# Editing a minibinder against an LXG domain-containing protein

The target is an LXG domain-containing protein from Schleiferilactobacillus, and the sequence used here may be a single domain of it. The site is a long, mostly helical surface where nonpolar side chains lie among polar and charged ones.

Target sequence: MVKAQQKYLFYAKTINDVVEGITDIQEKMDPDYQQVKNAINDDTVGDIPEDKYFSIIENFTKGTNGYRDLETKLEKSTVPARLMGNHHLLVGAFKAFVAGCQAMIDSMHDDRTVDVKAFQAAEAAQDKATDDIGKYLGRVDQLV

Starting binder, 90 residues: SEEKEEKRRKKIEKALKKIEKFAKKRSPEVYEIVKSLDSDSSNKELKKQNRKIEKMWFKAFKGGNQRFFIFLLYLLLSLLIVILELEEEE

Here is the predicted structure of the unmutated complex.
Amino acid sequence: MVKAQQKYLFYAKTINDVVEGITDIQEKMDPDYQQVKNAINDDTVGDIPEDKYFSIIENFTKGTNGYRDLETKLEKSTVPARLMGNHHLLVGAFKAFVAGCQAMIDSMHDDRTVDVKAFQAAEAAQDKATDDIGKYLGRVDQLV
Amino acid sequence: SEEKEEKRRKKIEKALKKIEKFAKKRSPEVYEIVKSLDSDSSNKELKKQNRKIEKMWFKAFKGGNQRFFIFLLYLLLSLLIVILELEEEE
């Protein structure tokens, strides 16, 4: 049987691995995200070279799949009973974040156009999801 | 024990290195906070500096990448402290 303190330690380590994973993925995606965002703001998406445009989509797809792997790690974690409700809310917020990442990819079309309204809606969805993630992870901090 | 203290130092060093790397490009203020810490920092000192990051998080405007980056940095340090405290109780 796993002692209660051991469950909290396992959960804290799992959450730490997830947060570290988020930072690693964000570091890999951010330069390409900034390039697309700047191009949208400057109305120069069409000036992005073809090979770069599709490599950005590939990078975002890899990053989004990485986030799906982190979601799975979170879902399969050993959860202390006291935290079960908060964990459920955290998983839901993380799923919303992943959905926002996918929606951003979907806004970037194969004809090298970007649905700007959809891209910006995906940004807003990610922002809301990260606010929710922050709230529910802040409650995990109350463990200790 | 010396072995237990060495494990603690390595854990802090590894975590601070990751936090410093992420902060360097994203939040100069958090970067400076993290540079003030080292592998010999006490849990109390780690908590003191992390409260500064927490205050920055609460003041950051909603909907910006900056708020999210400060939050991730806060969490990385907070989770380090939680893990250290739980392991000290074992």

The binder lays its fourth helix along the site, with further contacts from helix 1 and the loops. Nothing here is measured: all structures and outcomes are computed. Each design makes one edit to the incumbent, the best binder so far.

## Design 1: L76Q

Binder L76, on helix 4, rests against target V19 and E20. Predicted effect on affinity, L76Q: strongly detrimental. The binder no longer has a reliable placement. A polar amide probably cannot reproduce leucine's fit against the valine. The starting design remains the incumbent.

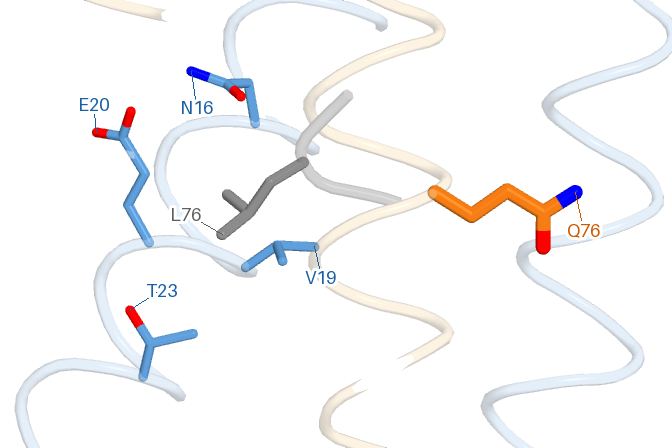
L76Q overlaid on the incumbent's pose near target V19 and E20, with the old side chain gray, the new one orange and target residues blue. These views use one predicted model apiece and draw its polar contacts as dashes; some don't hold up in repeat predictions, and the text doesn't count them.

## Design 2: L76E

This edit puts an acid where binder L76 meets target V19 and E20. Note: L76E is expected to greatly weaken the complex with the target. No dependable pose emerges. Losing leucine's packing is the likely cause, perhaps compounded by repulsion from target E20. L76 stays.

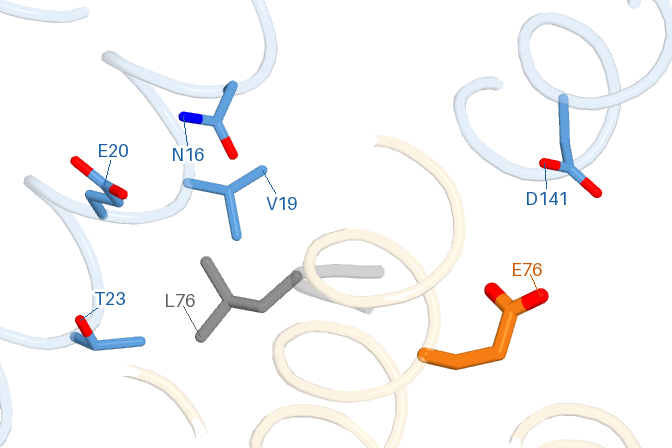
L76E overlaid on the incumbent's pose, with target V19, E20 and D141.

## Design 3: L75I

Binder L75, on helix 4, touches target V19 and L137. With its isomer installed by L75I, the binder is predicted to be far inferior. Its position on the target becomes uncertain. Isoleucine branches closer to the backbone, which may spoil the fit despite its equal size. L75 stays.

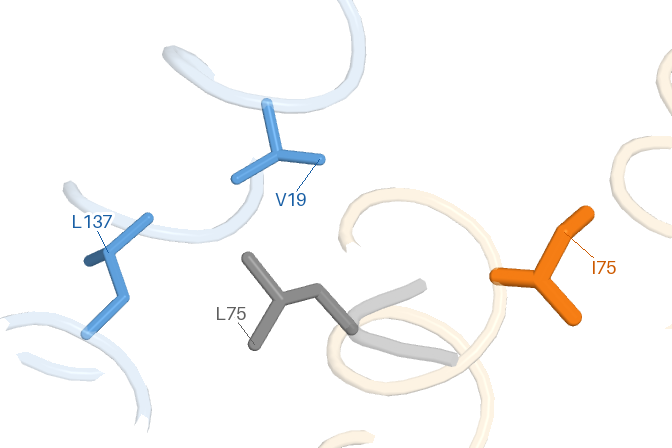
L75I overlaid on the incumbent's pose beside target V19 and L137.

## Design 4: L72V

Binder L72, on helix 4, sits against target I22 and T23. The computed outcome of L72V is a loss of binding to the target. Valine only grazes target V19 and T23, and binder S78 loses its hydrogen bond to target D141. The shorter side chain seems unable to fill leucine's space. L72 stays.

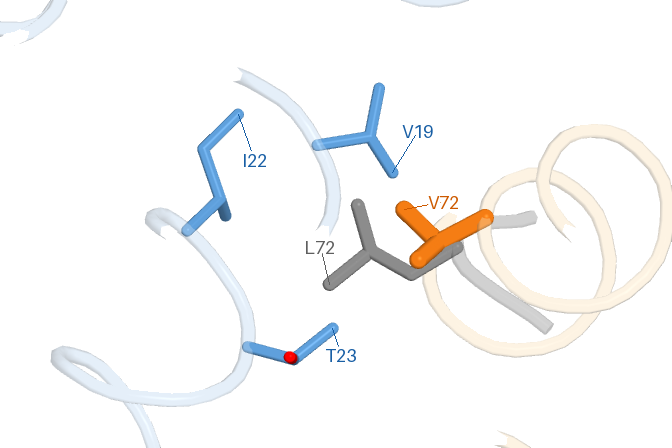
L72V with target V19, I22 and T23.

## Design 5: L76K

Lysine replaces the binder leucine that contacts target V19 and E20. Predicted effect on affinity, L76K: strongly detrimental. The binder adopts a different pose, in which K76 forms a salt bridge with target D141. That pairing apparently cannot make up for the original packing, and the edit is dropped.

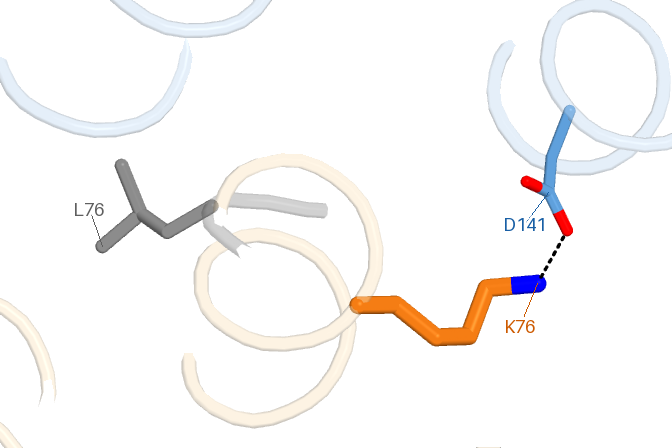
L76K and target D141, with the old binder superimposed on the new pose.

## Design 6: L72Y

This edit brings an aromatic ring to binder L72's contact with target I22 and T23. Note: L72Y is expected to severely weaken the complex. The modelled placement is too uncertain to read contacts from, but tyrosine is plausibly too bulky for a space that suits leucine. The incumbent stands.

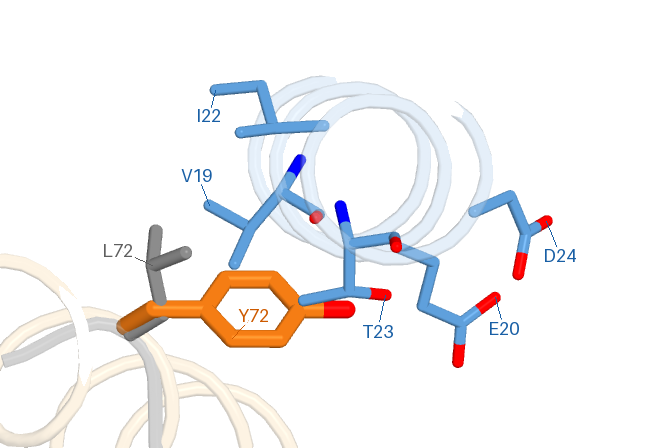
L72Y overlaid on the incumbent's pose near target V19, I22 and T23.

## Design 7: L76F

Binder L76, against target V19 and E20, becomes larger while staying nonpolar. With L76F installed, the binder is predicted to be much inferior. The pose shifts and F76 finds no consistent partner. Binder K18 gains a salt bridge to target E20, while binder K21 and F22 lose contact with target E27. Hydrophobicity alone appears insufficient, so L76 stays.

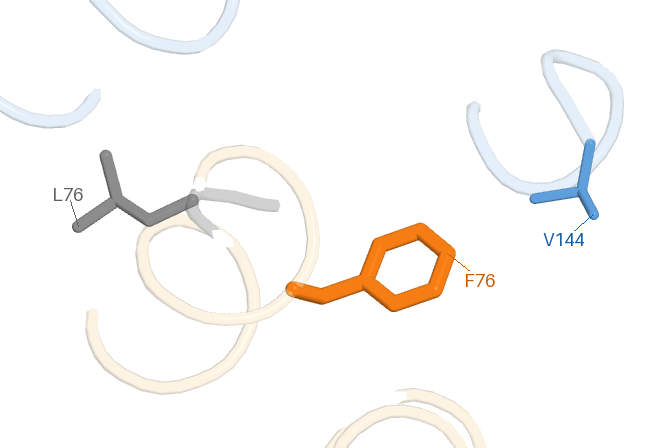
L76F and target V144, with the old binder superimposed on the new pose.

## Design 8: L72K

A positive charge goes where binder L72 meets target I22 and T23. The computed outcome of L72K is a large loss of binding, with no trustworthy pose. Taken with valine and tyrosine, this suggests that the spot needs both leucine's dimensions and its nonpolar character. The edit is dropped.

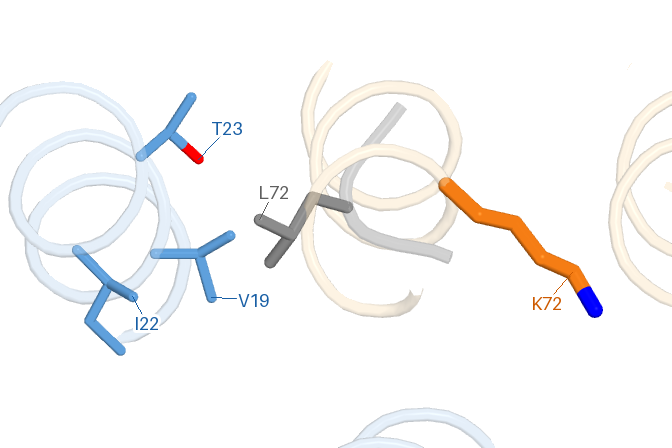
L72K with target V19, I22 and T23.

## Design 9: F69N

Binder F69, early in helix 4, leans on target Q26. Effect on affinity, F69N: essentially none expected. N69 hydrogen-bonds to that glutamine and binder R26 pairs with target D30, while binder K21 and S78 lose their links to target E27 and D141. These changes may offset each other. F69 stays.

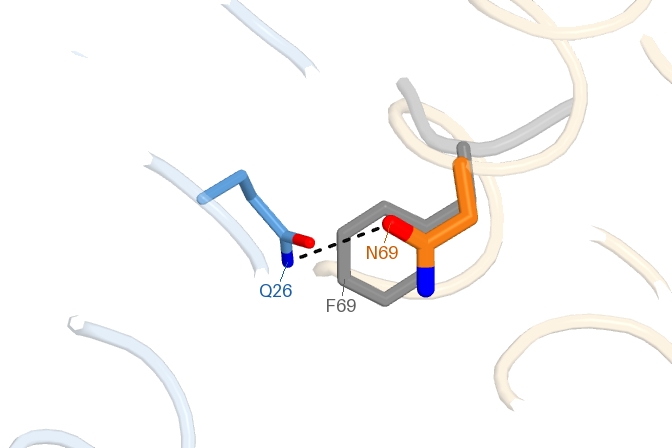
F69N beside target Q26.

## Design 10: L76M

Methionine offers a flexible nonpolar chain in place of binder L76, next to target V19 and E20. Note: L76M is expected to greatly weaken the complex. No convincing pose results. Since even this mild substitution fares badly, leucine's branched shape is probably what the position needs. The incumbent stands.

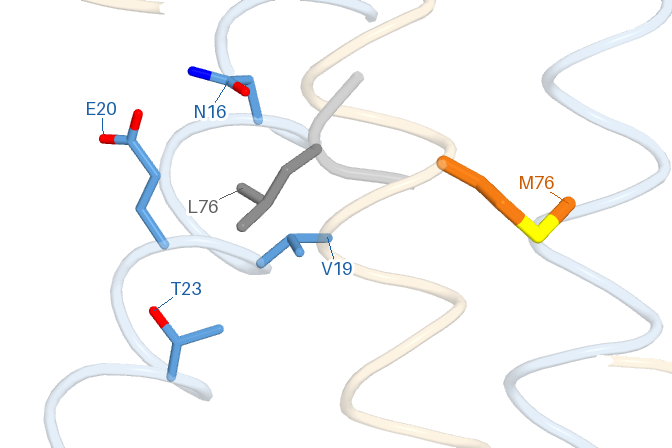
L76M overlaid on the incumbent's pose near target N16, V19, E20 and T23.

## Design 11: F69E

An acid replaces the binder ring that lies against target Q26. With F69E installed, the binder is predicted to be about equivalent. E69 only brushes target Q26, and binder K21 and R26 lose their bonds to target E27 and Q26. The ring seems to contribute little, but the edit is not carried forward.

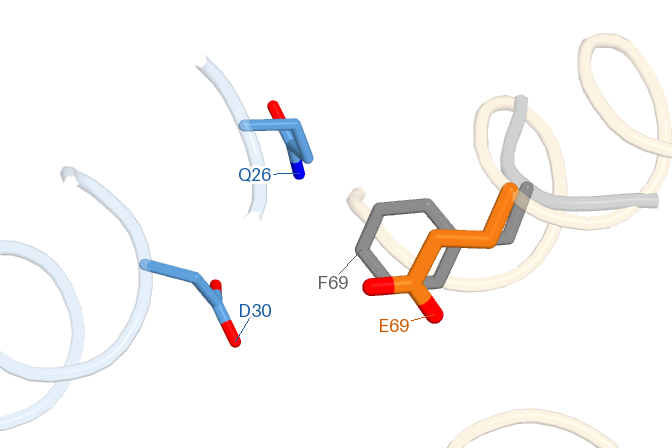
F69E with target Q26 and D30.

## Design 12: N65Q

Binder N65, in the loop before helix 4, has no consistent contact with the target. The computed outcome of N65Q is a gain in binding. Q65 hydrogen-bonds to target Q26 and rests against target Y33, probably because the extra methylene extends its reach. Among other shifts, a salt bridge forms between binder K18 and target E20, while that between binder K21 and target E27 disappears. This design becomes the incumbent.

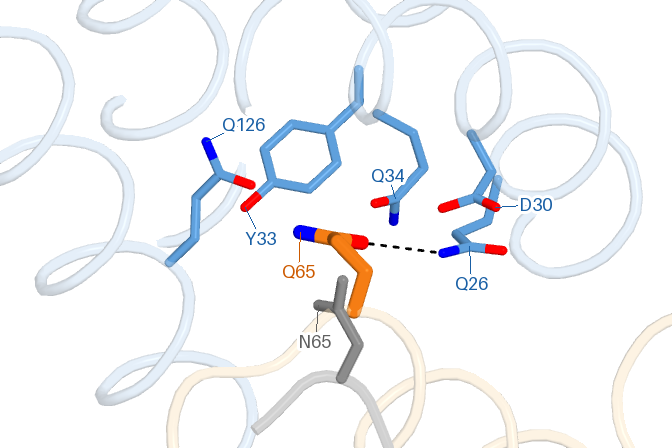
N65Q with target Q26, D30, Y33 and Q126.

## Design 13: R26H

Binder R26, in a loop, hydrogen-bonds to target Q26 and forms a salt bridge with target D30. Predicted effect on affinity, R26H: detrimental. Histidine hardly reaches target E27 and D30, and binder Q65 loses its hydrogen bond to target Q26. Arginine's length and charge likely suit this acidic patch. R26 stays.

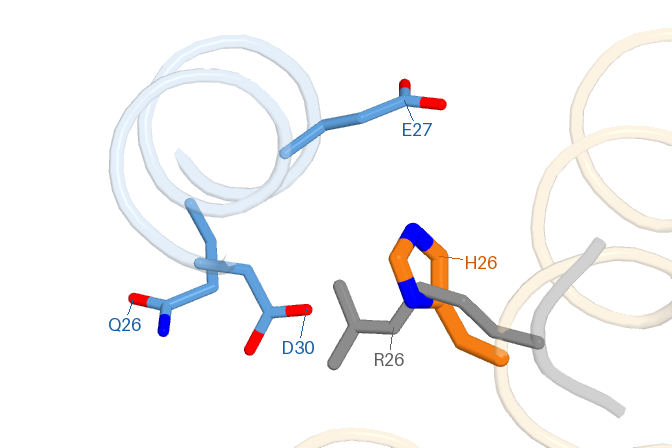
R26H with target Q26, E27 and D30.

## Design 14: F68P

Binder F68, near the start of helix 4, nestles among target I22, Q26, F97 and T130. Note: F68P is expected to sharply weaken the complex. Proline retains only target T130, and binder L71's position, still phenylalanine here, loses target I133. The missing ring probably leaves a gap, and proline may also disturb the helix. F68 stays.

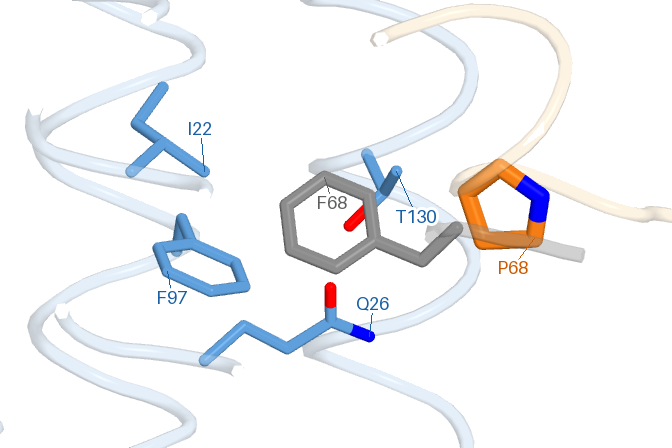
F68P with target I22, Q26, F97 and T130.

## Design 15: F71L

Binder F71, on helix 4, covers target I133 and G134. With F71L installed, the binder is predicted to be superior. L71 keeps those partners and adds target T130. Binder W57, Y74 and S78 gain contacts with target G134, G138 and V140, respectively, although binder L75 loses target V19. The smaller side chain may let the binder settle against this glycine-bearing helix face. This design, which also carries N65Q, becomes the incumbent.

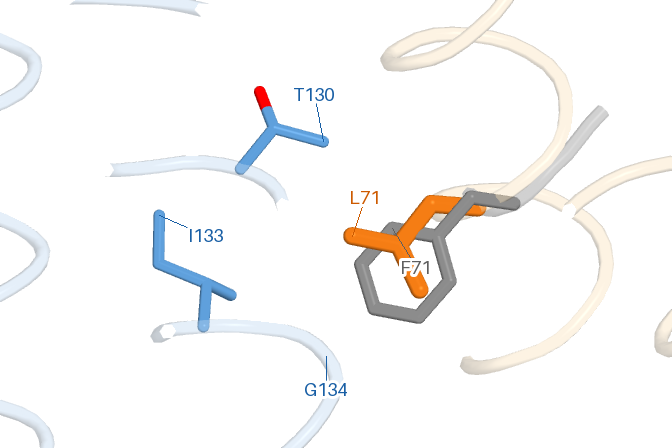
F71L with target T130, I133 and G134.

## Design 16: E89K

Binder E89, at the end of helix 4, hydrogen-bonds to target Q5. The computed outcome of E89K is no real change in binding. K89 lies against the same glutamine without the hydrogen bond. A neutral partner at the site's edge presumably tolerates either charge. E89 stays.

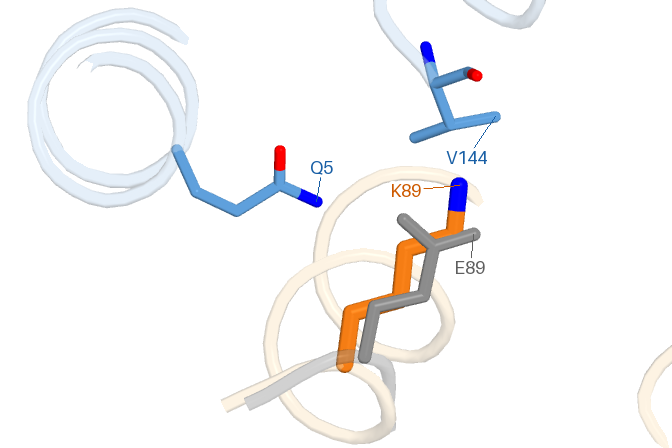
E89K with target Q5 and V144.

## Design 17: F69Q

In the incumbent, binder F69 only skims target T23, Q26 and E27. Effect on affinity, F69Q: little or none expected. Q69 hydrogen-bonds to target Q26 and D30, while binder R26 gives up its own hydrogen bond to target Q26. Polar contacts seem to be exchanged without net gain. F69 stays.

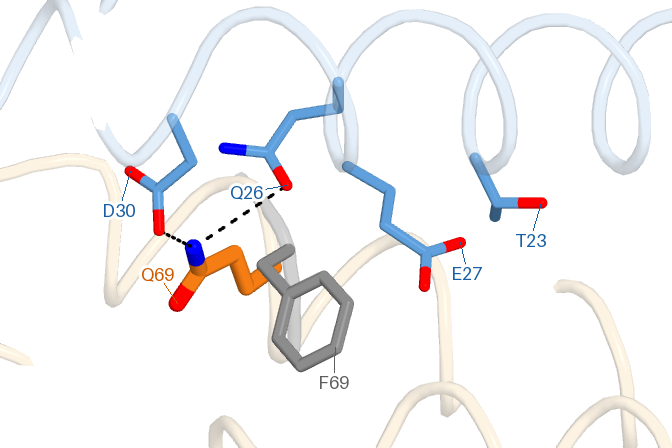
F69Q with target T23, Q26, E27 and D30.

## Design 18: K18L

Binder K18, on helix 1, lies along target E20 and forms a salt bridge with it. Note: K18L is expected to leave the complex about as strong as before. L18 keeps the packing without the charge, suggesting that this salt bridge adds little. The incumbent stands.

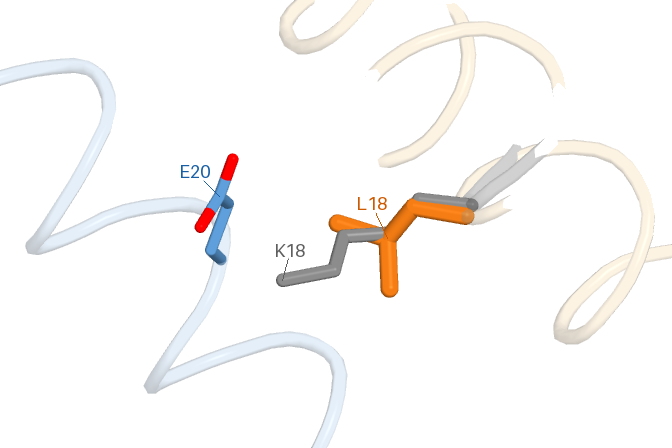
K18L beside target E20.

## Design 19: I83L

Binder I83, late in helix 4, contacts target L9, A12 and K13. With I83L installed, the binder is predicted to be inferior. L83 trades target L9 for N16, and contacts also shift around binder K18 and R26. Exchanging a nonpolar partner for a polar one may explain the decline. I83 stays.

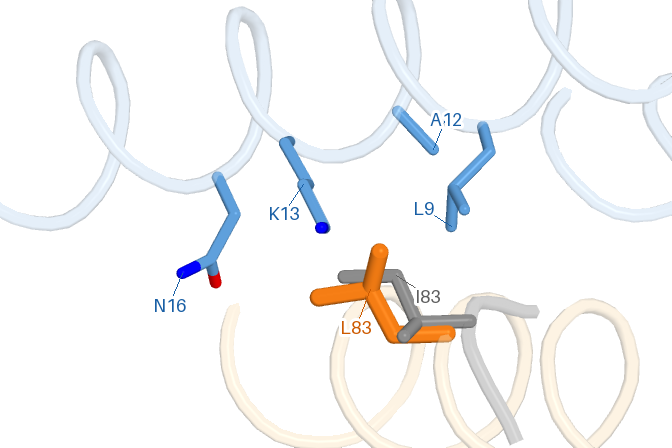
I83L with target L9, A12, K13 and N16.

## The final incumbent

Design 15, carrying N65Q and F71L, is the best overall. It is predicted to bind far better than the starting design, and its interface is modelled with confidence.

Final sequence: SEEKEEKRRKKIEKALKKIEKFAKKRSPEVYEIVKSLDSDSSNKELKKQNRKIEKMWFKAFKGGQQRFFILLLYLLLSLLIVILELEEEE

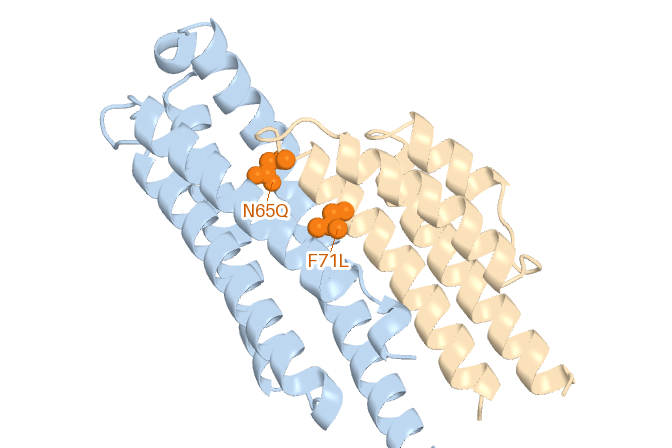
The final complex, with the target pale blue, the binder pale orange and the side chains changed by N65Q and F71L as orange spheres.

## What this target wants from a binder

The predictions favor a precisely shaped nonpolar face on binder helix 4: phenylalanine at 68 against target I22 and F97, and leucines at 72, 75 and 76 against target I22, L137 and V19, respectively. They prefer leucine to phenylalanine at binder 71, opposite target G134, and isoleucine to leucine at binder 83, beside target L9.

In the binder's loops, they favor polar side chains with reach: glutamine at 65, which in the final design contacts target Y33 and Q126, and arginine at 26 for target Q26, E27 and D30. Binder positions 18, 69 and 89 tolerate the edits tried, without predicted gain.

The predictions argue against proline at binder 68, against polar, charged or aromatic residues in the 72 and 76 positions, and against assuming that similar nonpolar side chains are interchangeable along this face.